Side chains at the interface of a minibinder and a cupin domain

The target was a cupin type-2 domain-containing protein from Alistipes sp.: MERTKAYKYLALASGFRNAKAEPFEVTVEPNDQPIHLNTHPDQEFNLVLVGSLQLQIAGNDIILNEGDSIYFDASKPHGMKALNNKNVKFLAIII

The starting design was a 70-residue minibinder: MKEYVIEVPVDENKKYYVYVIEEEDYIGLSLSKDKEKAKELVPGPPGKDKELVLEIAKFLIDVYKKYKKN

Predicted starting complex, target first:
Amino acid sequence: MERTKAYKYLALASGFRNAKAEPFEVTVEPNDQPIHLNTHPDQEFNLVLVGSLQLQIAGNDIILNEGDSIYFDASKPHGMKALNNKNVKFLAIII
Amino acid sequence: MKEYVIEVPVDENKKYYVYVIEEEDYIGLSLSKDKEKAKELVPGPPGKDKELVLEIAKFLIDVYKKYKKN
Repeated sequence: MERTKAYKYLALASGFRNAKAEPFEVTVEPNDQPIHLNTHPDQEFNLVLVGSLQLQIAGNDIILNEGDSIYFDASKPHGMKALNNKNVKFLAIII
Repeated sequence: MKEYVIEVPVDENKKYYVYVIEEEDYIGLSLSKDKEKAKELVPGPPGKDKELVLEIAKFLIDVYKKYKKN
């Protein structure tokens, strides 16, 4: 998984600017490993831009296709996996 | 607890659906081009700043619209 700060989306679309919101562009490559669960002390939006993403969050198993978004509590155990043996790209907004 | 769906037009025949779960002190939401899919994306209840959360939701829809035009 590779993560890059993506402030261009805040400035490009709608002119939205907020110091509390940190955008990242994330690329997830397919692999054969089990989903690894993590926790972080923040809240997160995911918007899938390319591909399909499996999100496990707080014991739920959710599939996000292109254009799907979810807002979740990242302090709960969560993890992600690329589906269909294809790279996934998504925009994460951390608050 | 209040649940509702907001329909946001993307073009002539296509819409985004925002599924919202609203409580006194938080708001949860998920978004999809597919109405049934939006309801399946049951968000956790994170919400401290409802106004910010809704603003970010609007921003994400706008990003996706512009992203797919290119």

The site combined target strands, including F45, L47, S69, Y71 and I93, with a stretch of helix and loop from Y9 to F16. The binder's third strand paired with the target backbone at S69 and Y71, its first helix lay by target L64 and D68, and its second helix crossed a largely hydrophobic face. All structures here were modeled, so every effect on binding is a prediction and none a measurement. Edited residues always belong to the binder, and the residues they touch to the target.

We began with L29->F in the third strand, where leucine made a backbone hydrogen bond with target Y71. The mutant ranked worse than the starting design. Phenylalanine kept the bond and packed on F45 and Y71, but binder L41, L52 and F59 each lost some packing, so the ring may have shifted the binder's seating.

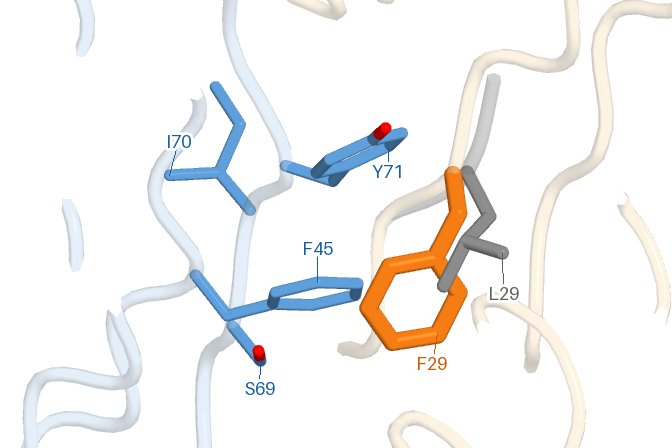
L29->F near target F45 and Y71, with the old side chain gray, the new one orange and target residues blue. The close-ups each come from a single predicted structure, whose polar contacts are dashed; the description keeps to bonds found in a majority of the models.

S32->K replaced a serine on the same strand that hydrogen-bonded to target D68. This mutant scored far below the starting design, and no reliable complex emerged. Lysine might seem a natural partner for aspartate, but its long chain probably could not fit where a short hydroxyl had served.

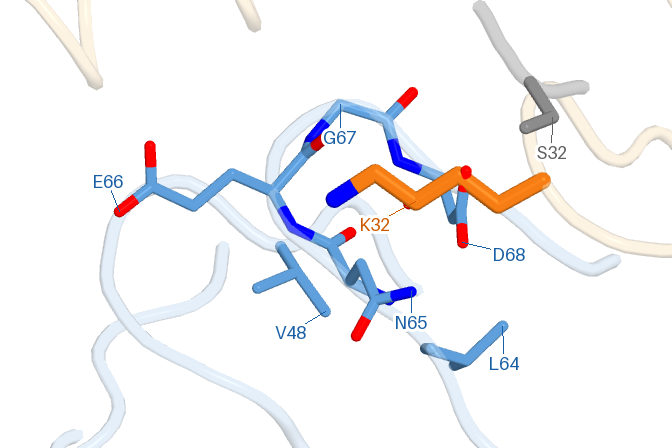
S32->K overlaid on the earlier pose, near target L64, E66 and D68.

In the first helix, K37->Q changed a lysine that hydrogen-bonded to the backbone of target I63 and rested against D68. The mutant ranked far lower, with its placement on the target uncertain. Glutamine can donate hydrogen bonds too, so the missing reach or positive charge likely mattered.

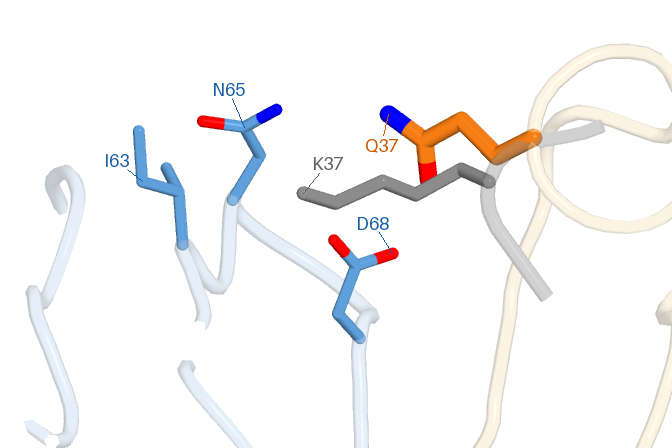
K37->Q overlaid on the earlier pose, near target I63, N65 and D68.

S32->M + F59->W altered both the serine bonded to target D68 and a second-helix phenylalanine touching Y9, L10, A13, F16 and I93. The pair ranked far worse and gave no dependable bound structure. Either larger side chain could have caused crowding, and this mutant could not separate them.

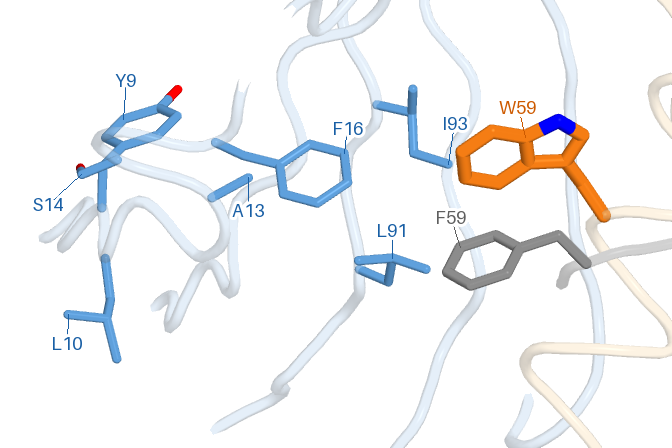
The F59->W edit beside target Y9, L10, A13, F16 and I93.

P46->A fell in the loop before the second helix, where proline packed on target Y71 and made a backbone hydrogen bond to Q43. The mutant scored above the starting design and became the best design so far. Alanine gave up that bond but touched Y71, F72 and D73, and binder K37 gained a salt bridge with target D68, although L52 and F59 lost some packing. Removing the proline ring may have let the loop settle more comfortably.

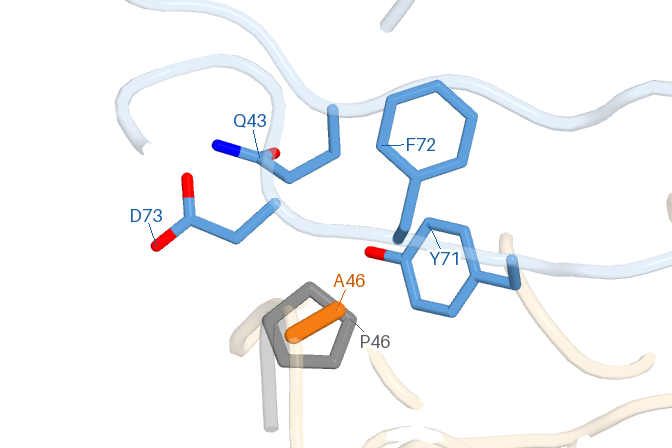
P46->A beside target Q43, Y71, F72 and D73.

With A46 carried forward, L60->W enlarged a second-helix leucine that lay against target F45, L47, L91 and I93. A much weaker binder was expected, and the model found no convincing way to dock it. The bulky indole probably exceeded the space between helix and sheet.

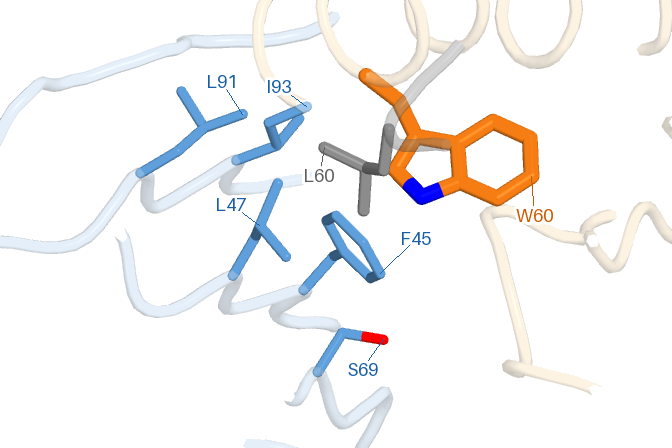
L60->W beside target F45, L47, L91 and I93.

D49->I changed a loop aspartate that only grazed target K20, its salt-bridge partner in the starting design. The mutant ranked far below the best design so far and had no trustworthy bound position. So faint a contact did not explain this; the aspartate may have shaped the binder's own loop.

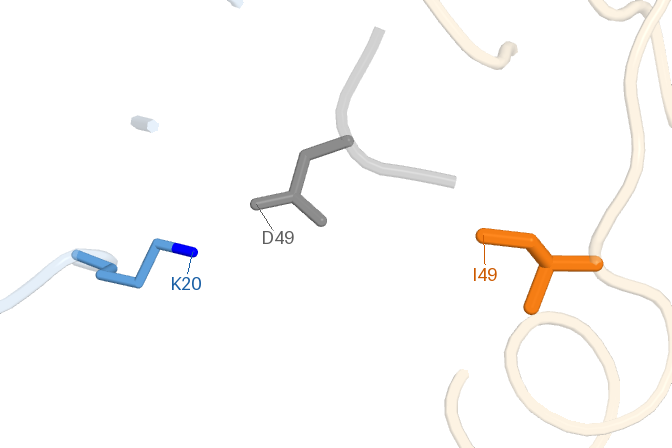
D49->I overlaid on the earlier pose, near target K20.

Y64->S removed a second-helix ring that covered target L47, L49, E66 and G67. It ranked far worse, leaving the complex poorly defined. Serine retained a hydroxyl but could hardly have replaced the ring's broad packing surface.

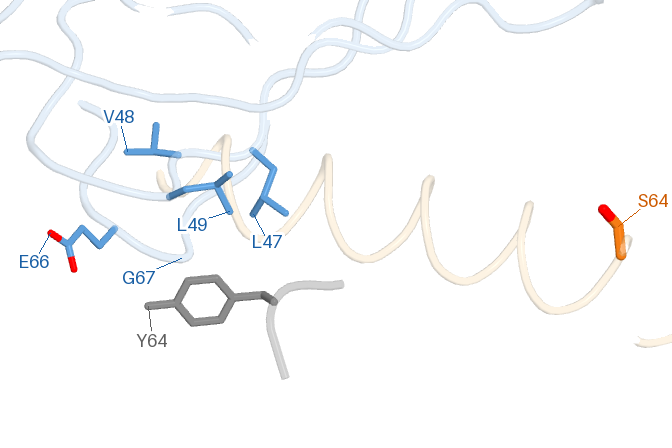
Y64->S overlaid on the earlier pose, near target L47, L49, E66 and G67.

L52->A shortened a leucine early in the second helix that touched target I95. The mutant scored about level with the best design so far and was not kept. Alanine made no lasting contact, while binder I56 gained packing on target F16, and F59 on Y9 and L10. The leucine's contribution seemed small or easily replaced.

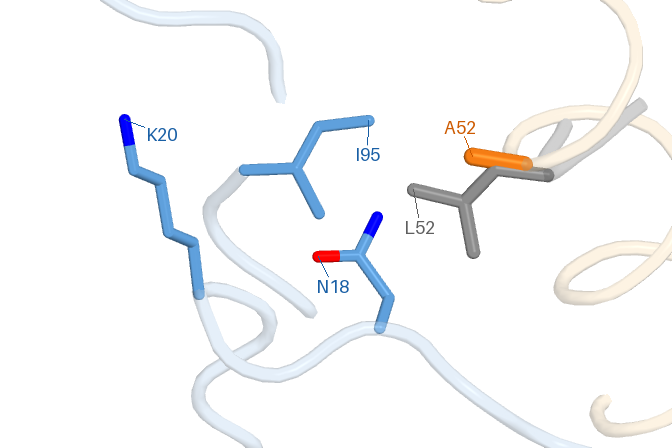
L52->A beside target N18, K20 and I95.

P43->L + V53->A changed a loop proline that touched target I70 and a second-helix valine that touched F45 and Y71. This mutant ranked higher, and both edits entered the best design so far. Leucine reached I57, N60 and I62 as well as I70, while alanine kept only Y71. Binder L52, E55 and I56 gained contact with target F16, and A46 lost D73. Leucine may have filled an isoleucine-rich patch while alanine let the helix settle, but neither edit was tested alone.

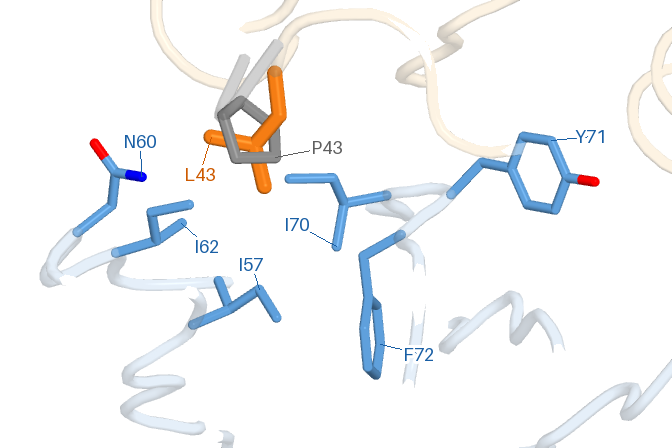
The P43->L edit beside target I57, N60, I62 and I70.

Next door, G44->I added a side chain to a loop glycine with no consistent target contact. The mutant scored far lower. Isoleucine touched target N60, but binder L43 lost N60 and I57, and K37 lost its salt bridge. The branched residue probably displaced its neighbor or prevented a bend that glycine allowed.

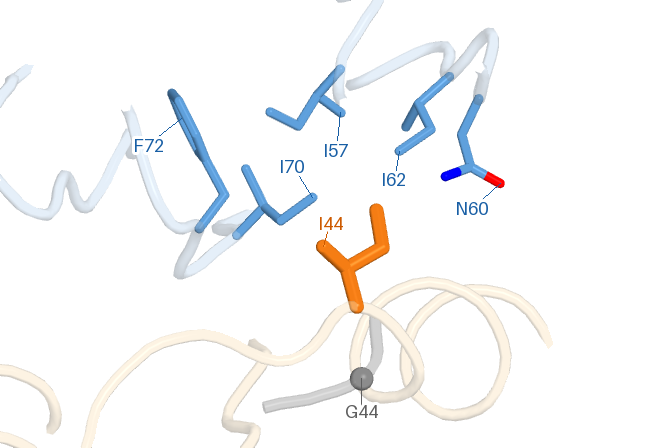
G44->I beside target I57, N60, I62 and I70.

I56->L rearranged a second-helix side chain that packed on target F16, F45, I93 and I95. The mutant was expected to be a far weaker binder, and its docking was unresolved. The two residues are equal in size but branch differently, which suggested that shape mattered in these surroundings.

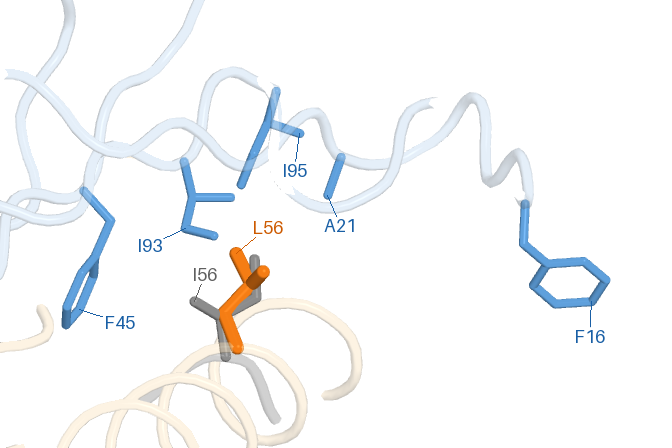
I56->L beside target F16, F45, I93 and I95.

Near the end of that helix, K66->N replaced a lysine that touched target L12 and hydrogen-bonded to its backbone. The ranking was essentially unchanged, and the edit was not adopted. Asparagine held no stable contact, so this peripheral, probably water-exposed bond appeared to be worth little.

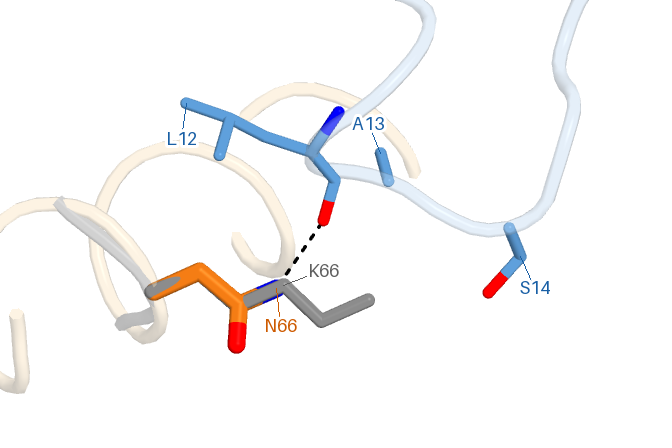
K66->N beside target L12, A13 and S14.

L31->I changed a third-strand leucine that packed on target S69 and paired with its backbone. The mutant ranked better and took over as the best design so far. Isoleucine kept both interactions, and binder L52 lost target F16, so the contacts did not explain the gain. Beta-branched residues favor strands, and this one may have steadied the paired edge.

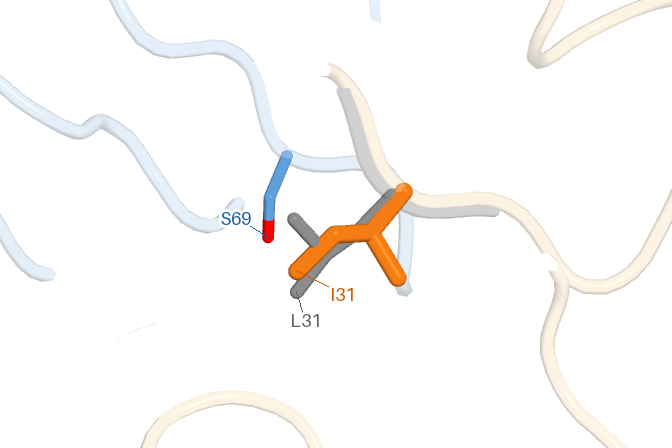
L31->I beside target S69.

A46->P restored the original proline where alanine touched target Y71 and F72. It scored far below the best design so far. Proline made no persistent contact, and binder E55 and I56 lost target F16 while F59 lost L10, though L60 and V63 gained packing elsewhere. As in the earlier comparison, the ring seemed to restrict how the loop could lie.

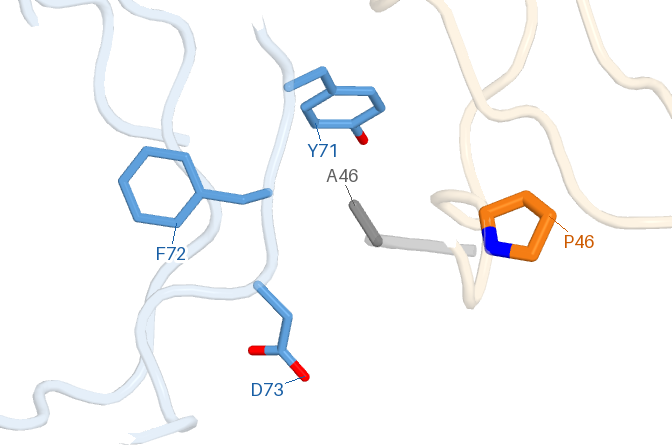
A46->P beside target Y71, F72 and D73.

L41->W enlarged a first-helix leucine resting on target L64 and D68. The mutant ranked far lower, and no credible binding arrangement appeared. Tryptophan was probably too bulky for this spot beside the paired strands.

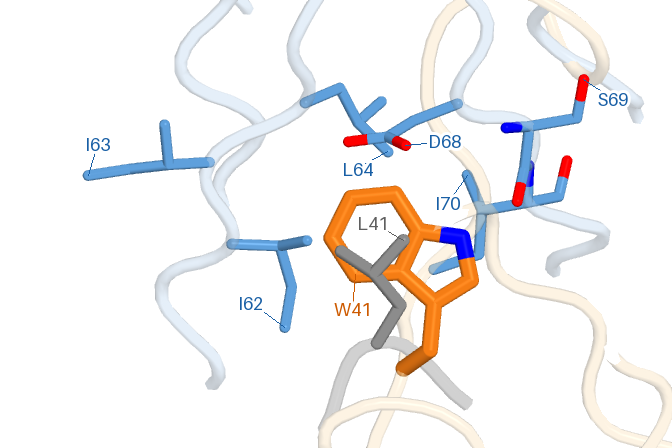
L41->W overlaid on the earlier pose, near target L64, D68 and I70.

Y67->M replaced a tyrosine late in the second helix that packed on target L49 and V50 and hydrogen-bonded to K89. Much weaker binding was predicted. Methionine retained only L49, and binder L52, E55 and I56 lost contacts at the helix's other end. The ring and hydroxyl together may have held the helix in position.

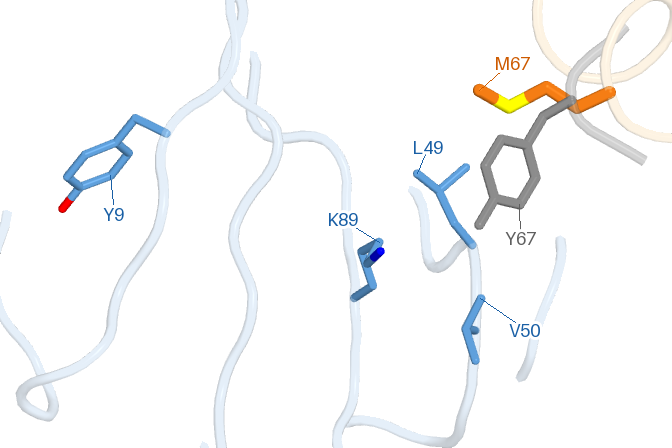
Y67->M beside target L49, V50 and K89.

I56->L + L60->F changed the isoleucine on target F16, F45, I93 and I95 and the leucine then touching F45 and L47. The mutant ranked worse. L56 kept the isoleucine's partners, and F60 added N46, S69, L91 and I93, so wider contact did not guarantee a better fit. The drop was milder than for I56->L alone, perhaps because the ring compensated, but the parent design had also acquired I31 in between.

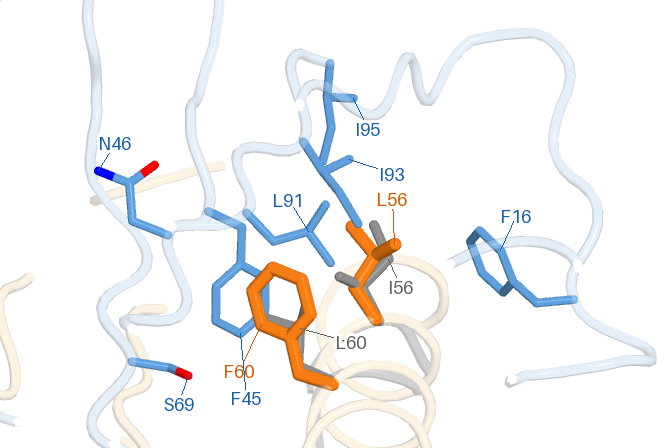
I56->L + L60->F beside target F16, F45, L91, I93 and I95.

I27->N made a third-strand residue polar where isoleucine only brushed target Y71. This mutant scored below the best design so far. Asparagine touched Y71 just as lightly. Binder E51 gained a salt bridge with target R17, but L52, F59 and K66 lost contacts, possibly because asparagine supported the binder's own fold less well.

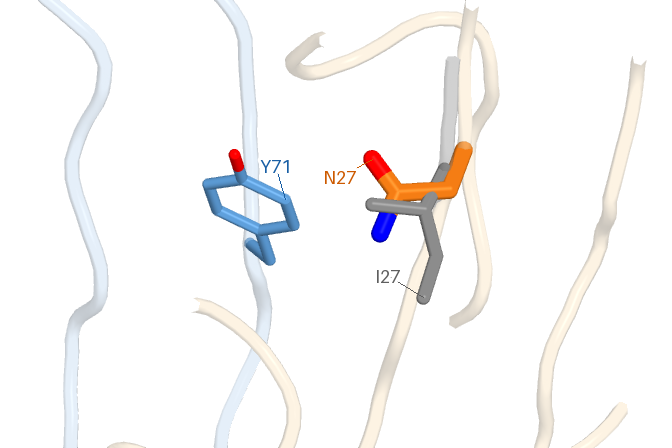
I27->N beside target Y71.

The best design overall carried L31->I + P43->L + P46->A + V53->A. It ranked far better than the start, and its interface was modeled with confidence.

Its sequence was: MKEYVIEVPVDENKKYYVYVIEEEDYIGLSISKDKEKAKELVLGPAGKDKELALEIAKFLIDVYKKYKKN

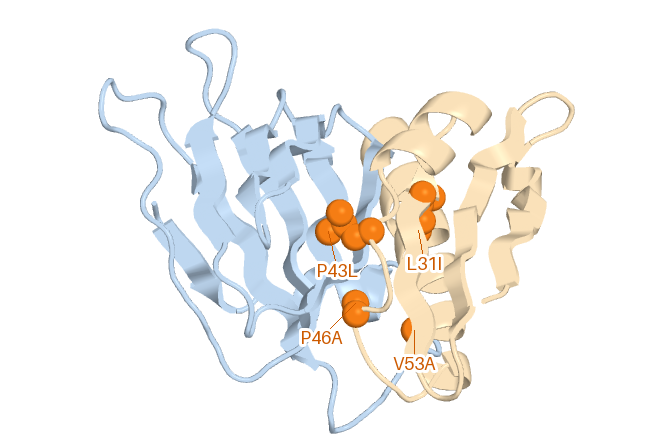
The final complex, with the target pale blue, the binder pale orange and side chains that differ from the start as orange spheres.

The predictions favored a binder that paired its backbone with target S69 and Y71, using leucine at binder position 29 and isoleucine at 31. Around target D68, they favored the short hydroxyl of S32, the long cation of K37 and the moderate bulk of L41. In the loop, they preferred glycine at 44, alanine over proline at 46 and aspartate at 49. L43, against target I57, I62 and I70, was favored jointly with A53.

Along the second helix, the preferred side chains were closely fitting hydrophobic ones: I56 and L60 over target F45 and its neighbors, and F59 by F16, though F59 was never changed alone. Tyrosines at 64 and 67 covered the area around target L47, L49 and V50, while binder positions 52 and 66 tolerated shorter residues. The predictions argued against tryptophan at 41 or 60, long side chains at 32, leucine at 56, a polar residue at 27 and the loss of either tyrosine, and they did not reward extra contacts for their own sake.